The starting design is a nanobody modelled against a helical face of an N6 adenine-specific DNA methyltransferase N-terminal domain-containing protein from Streptococcaceae. All structures and binding effects described here come from computation, and none has been measured at the bench. Residues are numbered sequentially along each chain, not by an antibody scheme.

The target sequence is MNNSKLPIFQSNDINISNEVNMVWSIANTLRGAYRADKYRDVIIPLFVIARLEAALLPTKQSVVEAYAKNQNTPKQVLESISGYKYYNASKFTLKNLLDEPDNIKTNFESYLEGYSNRVQDILKSLNLAPKSI

The starting nanobody is QVQLQESGGGLVQAGGSLRLSCAASGSTSSIVIMGWYRQAPGKQRELLASIDALGITIYADSVKDRFTISRDNAKNTVYLQINSLKPEDTAVYYCNSQVPDENFNPLEYWGQGTQVTVSS

Structure prediction before any mutation:
Amino acid sequence: MNNSKLPIFQSNDINISNEVNMVWSIANTLRGAYRADKYRDVIIPLFVIARLEAALLPTKQSVVEAYAKNQNTPKQVLESISGYKYYNASKFTLKNLLDEPDNIKTNFESYLEGYSNRVQDILKSLNLAPKSI
Amino acid sequence: QVQLQESGGGLVQAGGSLRLSCAASGSTSSIVIMGWYRQAPGKQRELLASIDALGITIYADSVKDRFTISRDNAKNTVYLQINSLKPEDTAVYYCNSQVPDENFNPLEYWGQGTQVTVSS
């Protein structure tokens, strides 16, 4: 296993530790893109977003494929595929944003814009609406 | 708690290079980010580079072509290679680390700083 994370960072609570490292990495990478004054403000909201994404992950690829085939696909069809009254149609996940750290600002904004309207209201309440970052 | 010790600063002529080191001790397994900052007289402290537990690096635009951050996990040490130095790079260079508290707020730890002076 060629993993950058040392075995001693993998505590008894492995899933929480991986989420913490991912959230901090995204928040820190965004700091480089957005200036530091928003950095600390996104850590807790990113945990909220990670929970929303986790619920959608089992069907995310099917939603993304349906949207890619027809960008006019009705939202009700995408909701039926997701199994929720919300979805994310962007190709991005929180984890794969880190594949292109130099593009994190653009890709994160695209990721957030991929959420359906119901989630956009949640993003506004967390000060994570795409243009407000 | 985490203790940080910088080294490698000094006087160097313009165009030269230095490698700064930051050795971390204490509760180092909890560190999620390590970074380098600098502060010149009369200016605010600025982030130069950081590296996280996943190995992702970021750089300030002002230095990204000349500075390189790296980590030696076996020694709990991060490095800043600073090349093509200019008089404007004269500053105290600080190492920083971040550790999440129980509520996932960042706790920051700072080193004492190491002086870099670039003569023309």
């Amino acid at each position: 296993m060629n993993n950058s994370k040392l075995p001693i960072f993998q505590s008894n609570d492995i899933n929480i530790s991986n989420e913490v490292n991912m959230v901090w990495s995204i928040a820190n990478t965004l700091r480089g893109a957005y200036r530091a004054d928003k950095y600390r403000d996104v850590i807790i909201p990113l945990f909220v977003i990670a929970r929303l994404e986790a619920a959608l992950l089992p069907t995310k690829q099917s939603v993304v494929e349906a949207y890619a085939k027809n960008q006019n696909t009705p939202k009700q069809v995408l909701e039926s595929i997701s199994g929720y009254k919300y979805y994310n149609a962007s190709k991005f996940t929180l984890k794969n944003l880190l594949d292109e750290p130099d593009n994190i600002k653009t890709n994160f904004e695209s990721y957030l814009e991929g959420y359906s309207n119901r989630v956009q209201d949640i993003l506004k309440s967390l000060n994570l609406a795409p243009k407000s970052i | 708690q985490v203790q940080l010790q910088e080294s490698g600063g000094g006087l160097v002529q313009a165009g030269g290079s230095l490698r700064l080191s930051c050795a971390a001790s204490g509760s180092t397994s909890s560190i999620v980010i390590m970074g380098w900052y600098r502060q010149a007289p009369g200016k605010q402290r600025e982030l130069l580079a950081s590296i996280d537990a996943l190995g992702i690096t970021i750089y300030a635009d002002s230095v990204k072509d000349r500075f390189t951050i790296s980590r030696d996990n076996a020694k709990n040490t991060v490095y800043l290679q600073i090349n093509s130095l200019k008089p404007e790079d004269t500053a105290v260079y600080y190492c920083n680390s971040q550790v999440p508290d129980e509520n996932f707020n960042p706790l920051e730890y700072w080193g004492q700083g190491t002086q870099v002076t670039v003569s023309s």

The binder gathers Val32 and Ile33 from CDR1, and Pro100, Phe104 and Pro106 from CDR3, around the target's Trp24. Its Gln98 hydrogen bonds to target Trp24 and Tyr39, and its Glu108 forms a salt bridge with target Arg40. In CDR2, Ser50 and Asp52 hydrogen bond to target Asn28 and Ser25 respectively, while framework Tyr37 and Leu47 meet target Arg31. This design is the current lead until a variant surpasses it.

The first variant changes glutamine 98 to lysine, phenylalanine 104 to glycine and asparagine 105 to glycine: predicted binding deteriorates sharply. No reliable pose emerges, so we can only reason from the old contacts. The binder loses the ring that lay against target Val20, Trp24 and Phe47, and trades a neutral hydrogen-bonding amide for a charge. Adjacent glycines may also loosen CDR3.

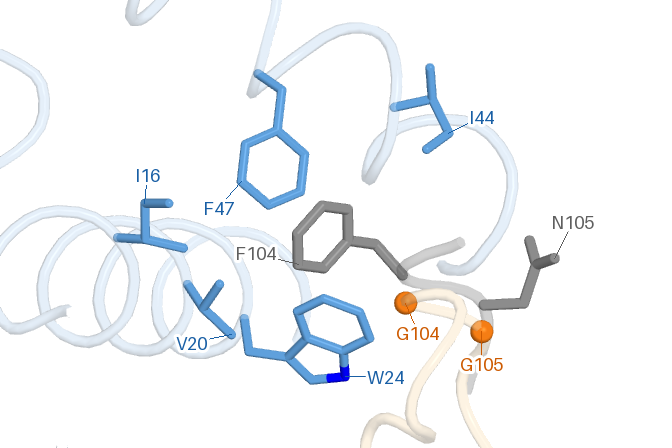
Phenylalanine 104 and asparagine 105 to glycine, laid onto the earlier pose near target Val20, Trp24 and Phe47, with old side chains gray, new ones orange and target residues blue. These views use one predicted model apiece and draw its polar contacts as dashes; the text follows the consensus of the predictions, so the two can differ.

Per the model, serine 29 to glutamate with proline 106 to phenylalanine severely impairs recognition of the target. The binder's Ser29 has no lasting contact, whereas Pro106 nestles against target Trp24, Arg40 and Ile43. Phenylalanine is bulkier and lacks proline's backbone constraint, which makes it the likelier culprit, though the complex is too uncertain to show this.

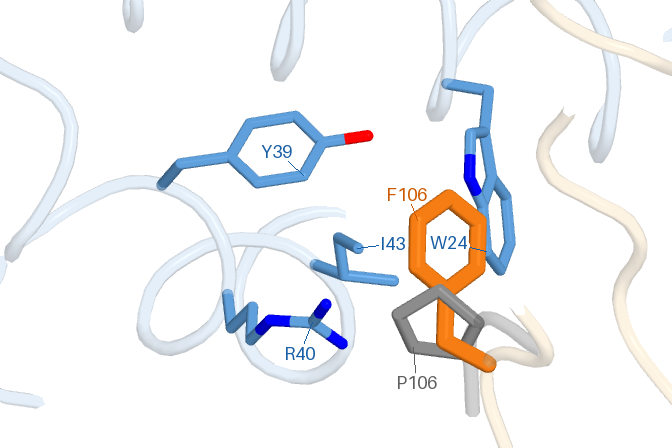
Proline 106 to phenylalanine, laid onto the earlier pose beside target Trp24, Tyr39, Arg40 and Ile43.

The variant with valine 32 to glutamate, leucine 54 to isoleucine and proline 106 to valine is predicted to bind far less tightly than the current lead. It has no dependable placement. A carboxylate is probably a poor substitute for valine against the target's Trp24, but the other replacements also disturb packing, including that of binder Leu54 against target Asn21 and Ser25.

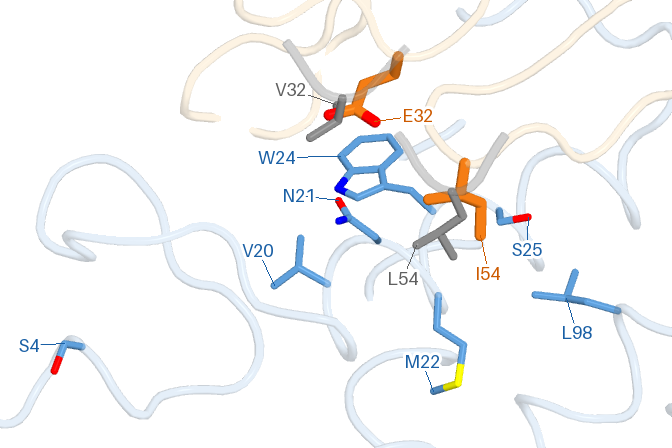
Leucine 54 to isoleucine and valine 32 to glutamate, with target Asn21, Trp24 and Ser25.

With threonine 28 to isoleucine and glutamine 98 to methionine, predicted affinity rises above the current lead. The binder's Met98 gives up glutamine's hydrogen bonds but still lies against target Tyr39, and its flexible, nonpolar side chain suits an aromatic neighbour. Binder position 28, previously without a persistent contact, now reaches target Pro7 and Ile8. The pose shifts, bringing binder Ile31, Met34 and Ala53 against target Phe9. Added hydrophobic burial could explain the gain, although neither replacement is tested alone. Both are carried forward in the new lead.

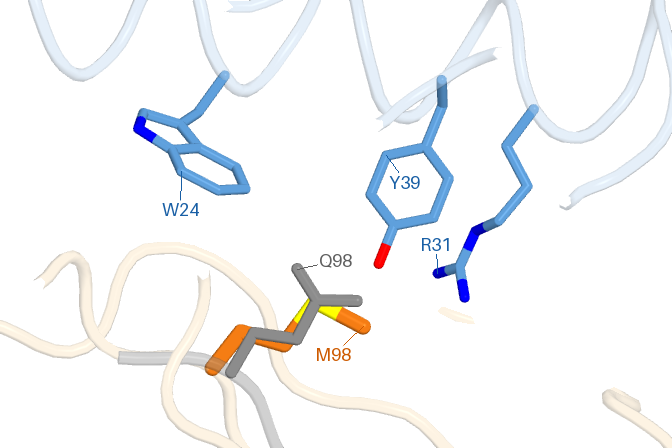
Glutamine 98 to methionine, with target Trp24, Arg31 and Tyr39.

Aspartate 52 to serine, isoleucine 58 to lysine and asparagine 105 to serine: predicted binding improves over the current lead. The binder's Ser52 keeps the hydrogen bond to target Ser25 with a smaller, uncharged group that may be cheaper to bury. Where isoleucine rested on target Asn28 and Thr29, Lys58 lies along Thr29 and hydrogen bonds to its backbone, a good use for a long aliphatic stem with a polar tip. Binder Ser105 only grazes target Trp24 and Arg40.

The nanobody also resettles. Its Ile33 gains target Tyr39, Leu54 gains Met22 and Phe104 gains Ile43, while its Ile28 leaves target Ile8 and its Ile31 and Met34 leave Phe9. The credit belongs to the set, and all three replacements pass into the current lead.

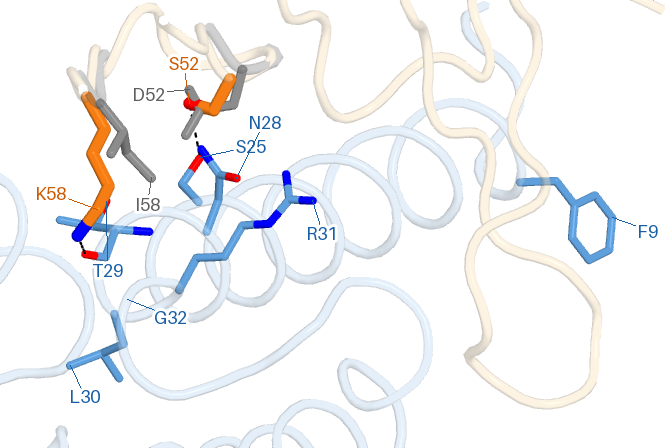
Isoleucine 58 to lysine and aspartate 52 to serine, with target Ser25, Asn28 and Thr29.

In the model, valine 32 to methionine, isoleucine 33 to leucine and proline 106 to valine together greatly weaken recognition. The binder's Met32 loses valine's steady hold on target Trp24. Leu33 keeps target Asn28 but exchanges Tyr39 for Trp24 and Ala33, and Val106 touches the same target residues as proline did: Trp24, Ala36 and Tyr39. As the pose moves, binder Met98 gains target Trp24, but Leu54 loses target Met22, Ile56 loses target Leu98 and Phe104 loses target Ile44. Modest changes of shape near the centre seem to cost packing at the edges.

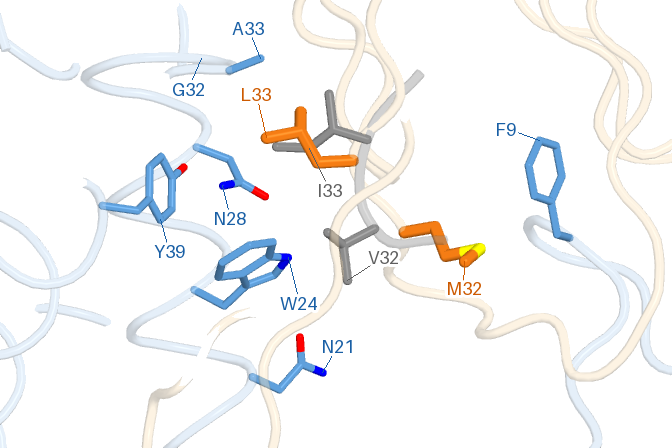
Isoleucine 33 to leucine and valine 32 to methionine, with target Trp24, Asn28, Ala33 and Tyr39.

The variant carrying serine 52 to lysine and serine 105 to glutamate is expected to bind much less tightly than the current lead. The binder's Ser52 sits close against target Ser25, where a long, charged lysine may not fit. Glutamate at 105 might seem a natural partner for target Arg40, but without a credible pose there is no evidence of that pairing.

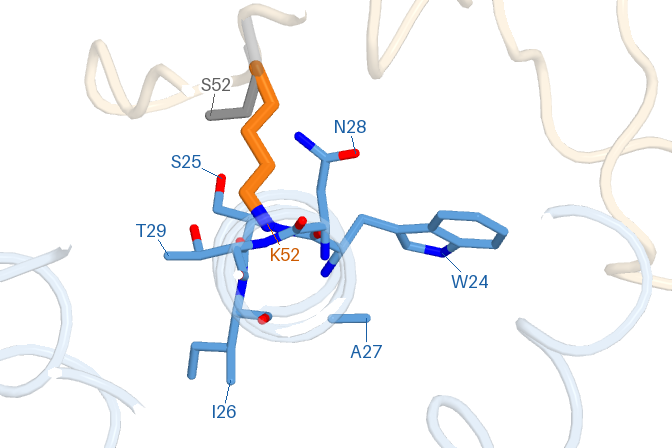
Serine 52 to lysine, laid onto the earlier pose near target Ser25, Asn28 and Thr29.

For isoleucine 33 to threonine, phenylalanine 104 to leucine and serine 105 to tyrosine, computed affinity sinks far below the current lead. In a shifted pose, the binder's Thr33 only brushes target Asn28 and no longer reaches Tyr39. Leu104 retains target Phe47 but lets go of Ile43 and Ile44. Tyr105 does settle against target Arg40, yet this apparently cannot repay the lost hydrophobic packing.

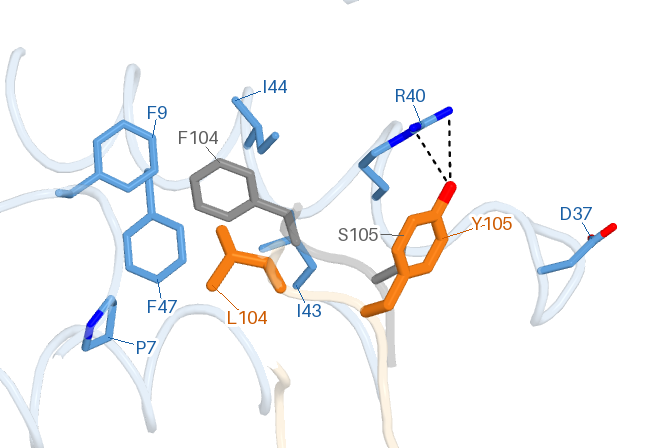
Phenylalanine 104 to leucine and serine 105 to tyrosine, with target Arg40, Ile43, Ile44 and Phe47.

Serine 50 to threonine, serine 52 to tryptophan and leucine 54 to phenylalanine: modelled binding falls off steeply. All three enlarge CDR2 side chains that face the target helix, the serines bonding to its Asn28 and Ser25 and the leucine touching its Asn21 and Met22. Crowding is a reasonable guess, though no trustworthy structure confirms it.

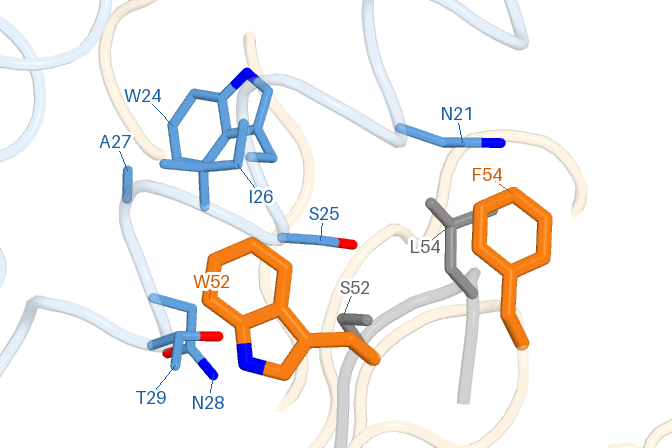
Leucine 54 to phenylalanine and serine 52 to tryptophan, laid onto the earlier pose along target Asn21, Ser25 and Asn28.

The model suggests that isoleucine 33 to valine, serine 105 to arginine and glutamate 108 to phenylalanine badly impair recognition. The docking is unresolved. Valine shortens the binder's reach toward target Asn28 and Tyr39. In the lead, Glu108 simply rests against target Ala36, but removing its charge while adding an arginine makes CDR3 more positive near target Arg40, which may be unfavourable.

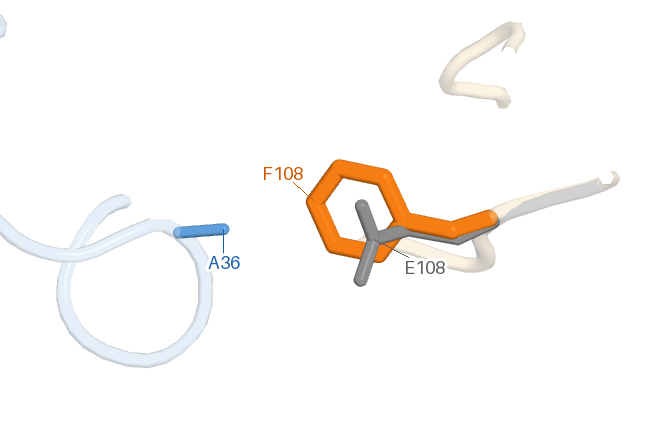
Glutamate 108 to phenylalanine, laid onto the earlier pose next to target Ala36.

The variant with isoleucine 33 to proline, serine 52 to aspartate and phenylalanine 104 to glutamine is predicted to hold the target far more weakly than the current lead. It finds no convincing pose. Aspartate bonded to target Ser25 in the starting design, so I would look first at the other two. Proline may distort CDR1, and glutamine offers a polar amide to the target's greasy Ile43, Ile44 and Phe47.

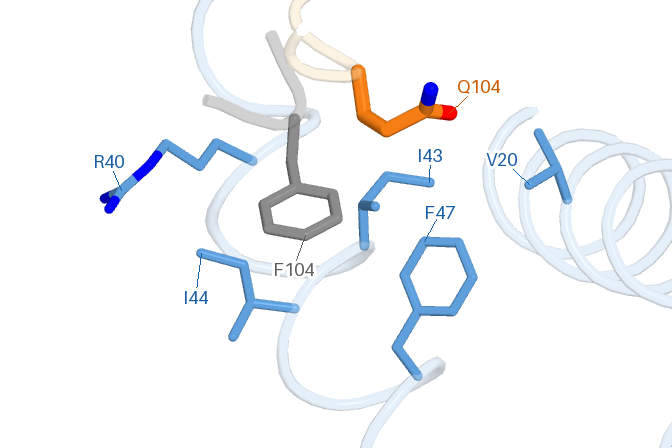
Phenylalanine 104 to glutamine, laid onto the earlier pose by target Ile43, Ile44 and Phe47.

With valine 32 to alanine, serine 52 to asparagine and proline 100 to arginine, expected affinity drops well below the current lead. The binder's Val32 and Pro100 both lean on target Trp24, so this shrinks one support and makes the other long and charged. Asparagine could in principle still bond to target Ser25, but the placement is too doubtful to tell.

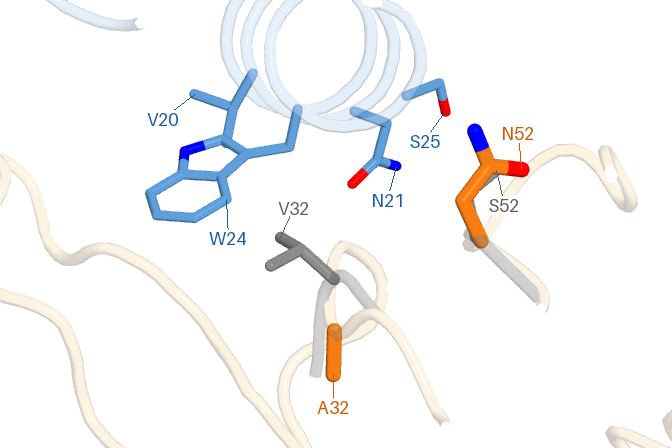
Serine 52 to asparagine and valine 32 to alanine, laid onto the earlier pose near target Trp24 and Ser25.

Proline 100 to methionine and proline 106 to asparagine: predicted binding deteriorates greatly, and no clear pose remains. Both binder prolines touch target Trp24, with Pro106 also meeting Ala36 and Tyr39. Proline rings stack well on aromatics and restrict the backbone, so the replacements may sacrifice both contact surface and loop shape.

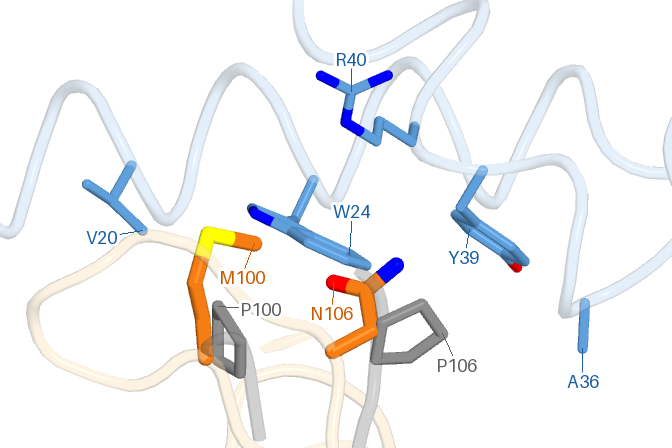
Proline 106 to asparagine and proline 100 to methionine, laid onto the earlier pose around target Trp24, Ala36 and Tyr39.

According to the model, leucine 54 to phenylalanine, lysine 58 to isoleucine and proline 106 to leucine strongly impair recognition. Isoleucine served at binder position 58 earlier, although it cannot make lysine's bond to the backbone of target Thr29. The other replacements add bulk, against target Asn21 and Met22 and beside target Trp24. With no settled pose, their effects cannot be separated.

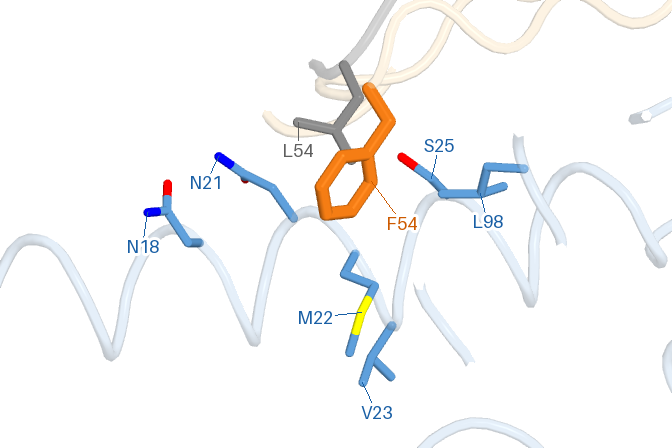
Leucine 54 to phenylalanine, laid onto the earlier pose near target Asn21, Met22 and Ser25.

The variant combining alanine 53 to asparagine, serine 105 to glutamine and proline 106 to valine is computed to bind far less tightly than the current lead. Its position on the target is uncertain. The binder's small Ala53 abuts target Asn21 and may have little room to grow, while Ser105 has little contact to lose. Removing Pro106 again accompanies a large loss, though always alongside other changes.

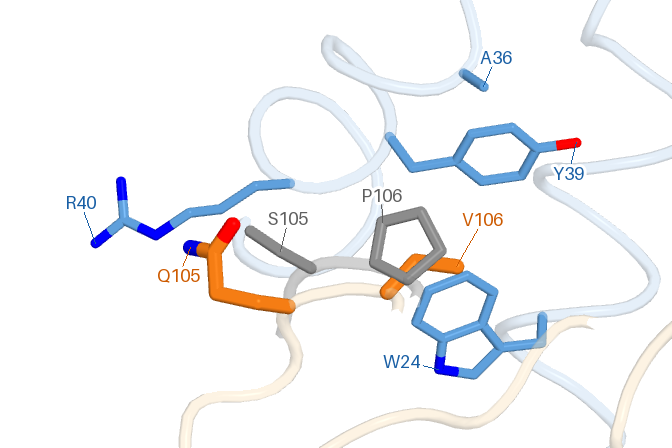
Proline 106 to valine and serine 105 to glutamine, laid onto the earlier pose beside target Trp24, Tyr39 and Arg40.

For valine 32 to isoleucine, serine 52 to aspartate and lysine 58 to tyrosine, predicted affinity sinks far beneath the current lead. The binder gains a carbon against target Trp24, regains a charge by target Ser25 and loses the amine at target Thr29. No reliable pose results, and the old contacts do not fully explain so large a fall.

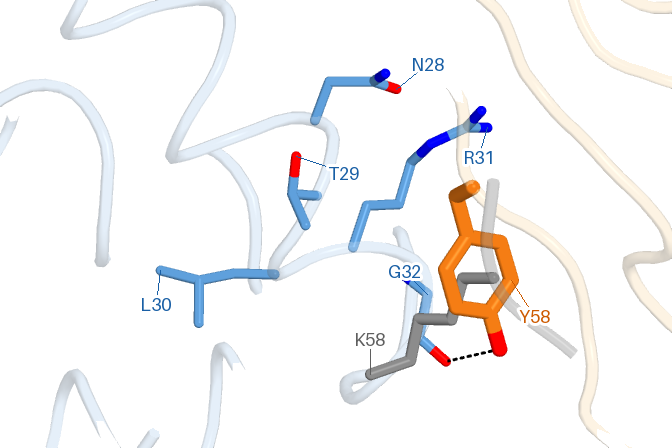
Lysine 58 to tyrosine, with target Asn28, Thr29 and Arg31.

Methionine 98 to lysine, asparagine 103 to aspartate and phenylalanine 104 to isoleucine: modelled binding worsens drastically, leaving no dependable pose. The binder's Asn103 bonds to target Arg40 through its backbone, which aspartate could preserve. More suspect are the charge placed against target Tyr39 and the loss of the ring spanning target Ile43, Ile44 and Phe47.

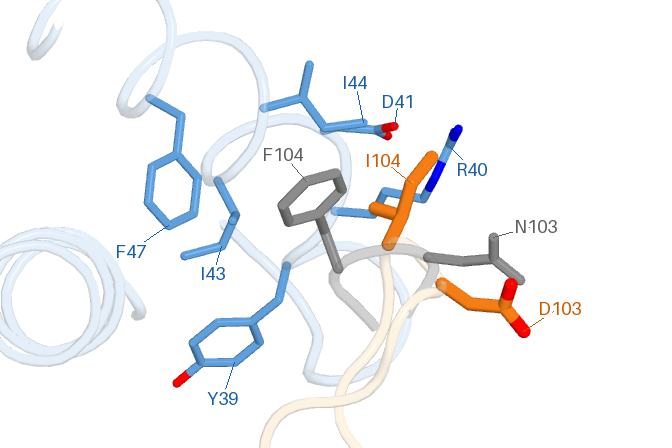
Phenylalanine 104 to isoleucine and asparagine 103 to aspartate, laid onto the earlier pose by target Arg40, Ile43, Ile44 and Phe47.

The best design overall is therefore the fifth variant, which carries Ile28, Ser52, Lys58, Met98 and Ser105. Its interface is confidently modelled, and it is predicted to bind far better than the start.

Its sequence is QVQLQESGGGLVQAGGSLRLSCAASGSISSIVIMGWYRQAPGKQRELLASISALGITKYADSVKDRFTISRDNAKNTVYLQINSLKPEDTAVYYCNSMVPDENFSPLEYWGQGTQVTVSS

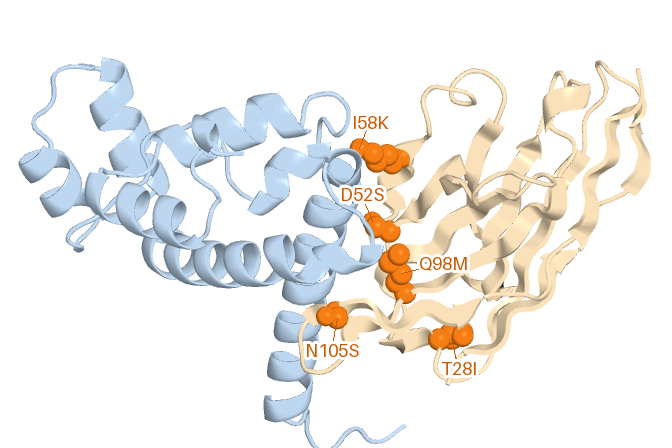
The whole final complex, with the target pale blue, the binder pale orange and side chains that differ from the start as orange spheres.

Bearing in mind that replacements always came in groups, the predictions favor compact nonpolar side chains around the target's Trp24 and Tyr39: binder Val32, Ile33, Pro100 and Pro106, joined by a flexible Met98. They favor an aromatic Phe104 over the target's Ile43, Ile44 and Phe47. In CDR2, they favor small hydrogen-bonding serines at 50 and 52 for target Asn28 and Ser25, Ala53 and Leu54 near target Asn21, Ile56 against target Leu98 and Pro101, and Lys58 reaching the backbone of target Thr29. Framework Tyr37 and Leu47 attend to target Arg31 in both the starting and final designs. The changes to avoid, on these predictions, are extra bulk at binder positions 52 to 54, charged or polar groups in the hydrophobic contacts, and loss of either CDR3 proline or the ring at 104.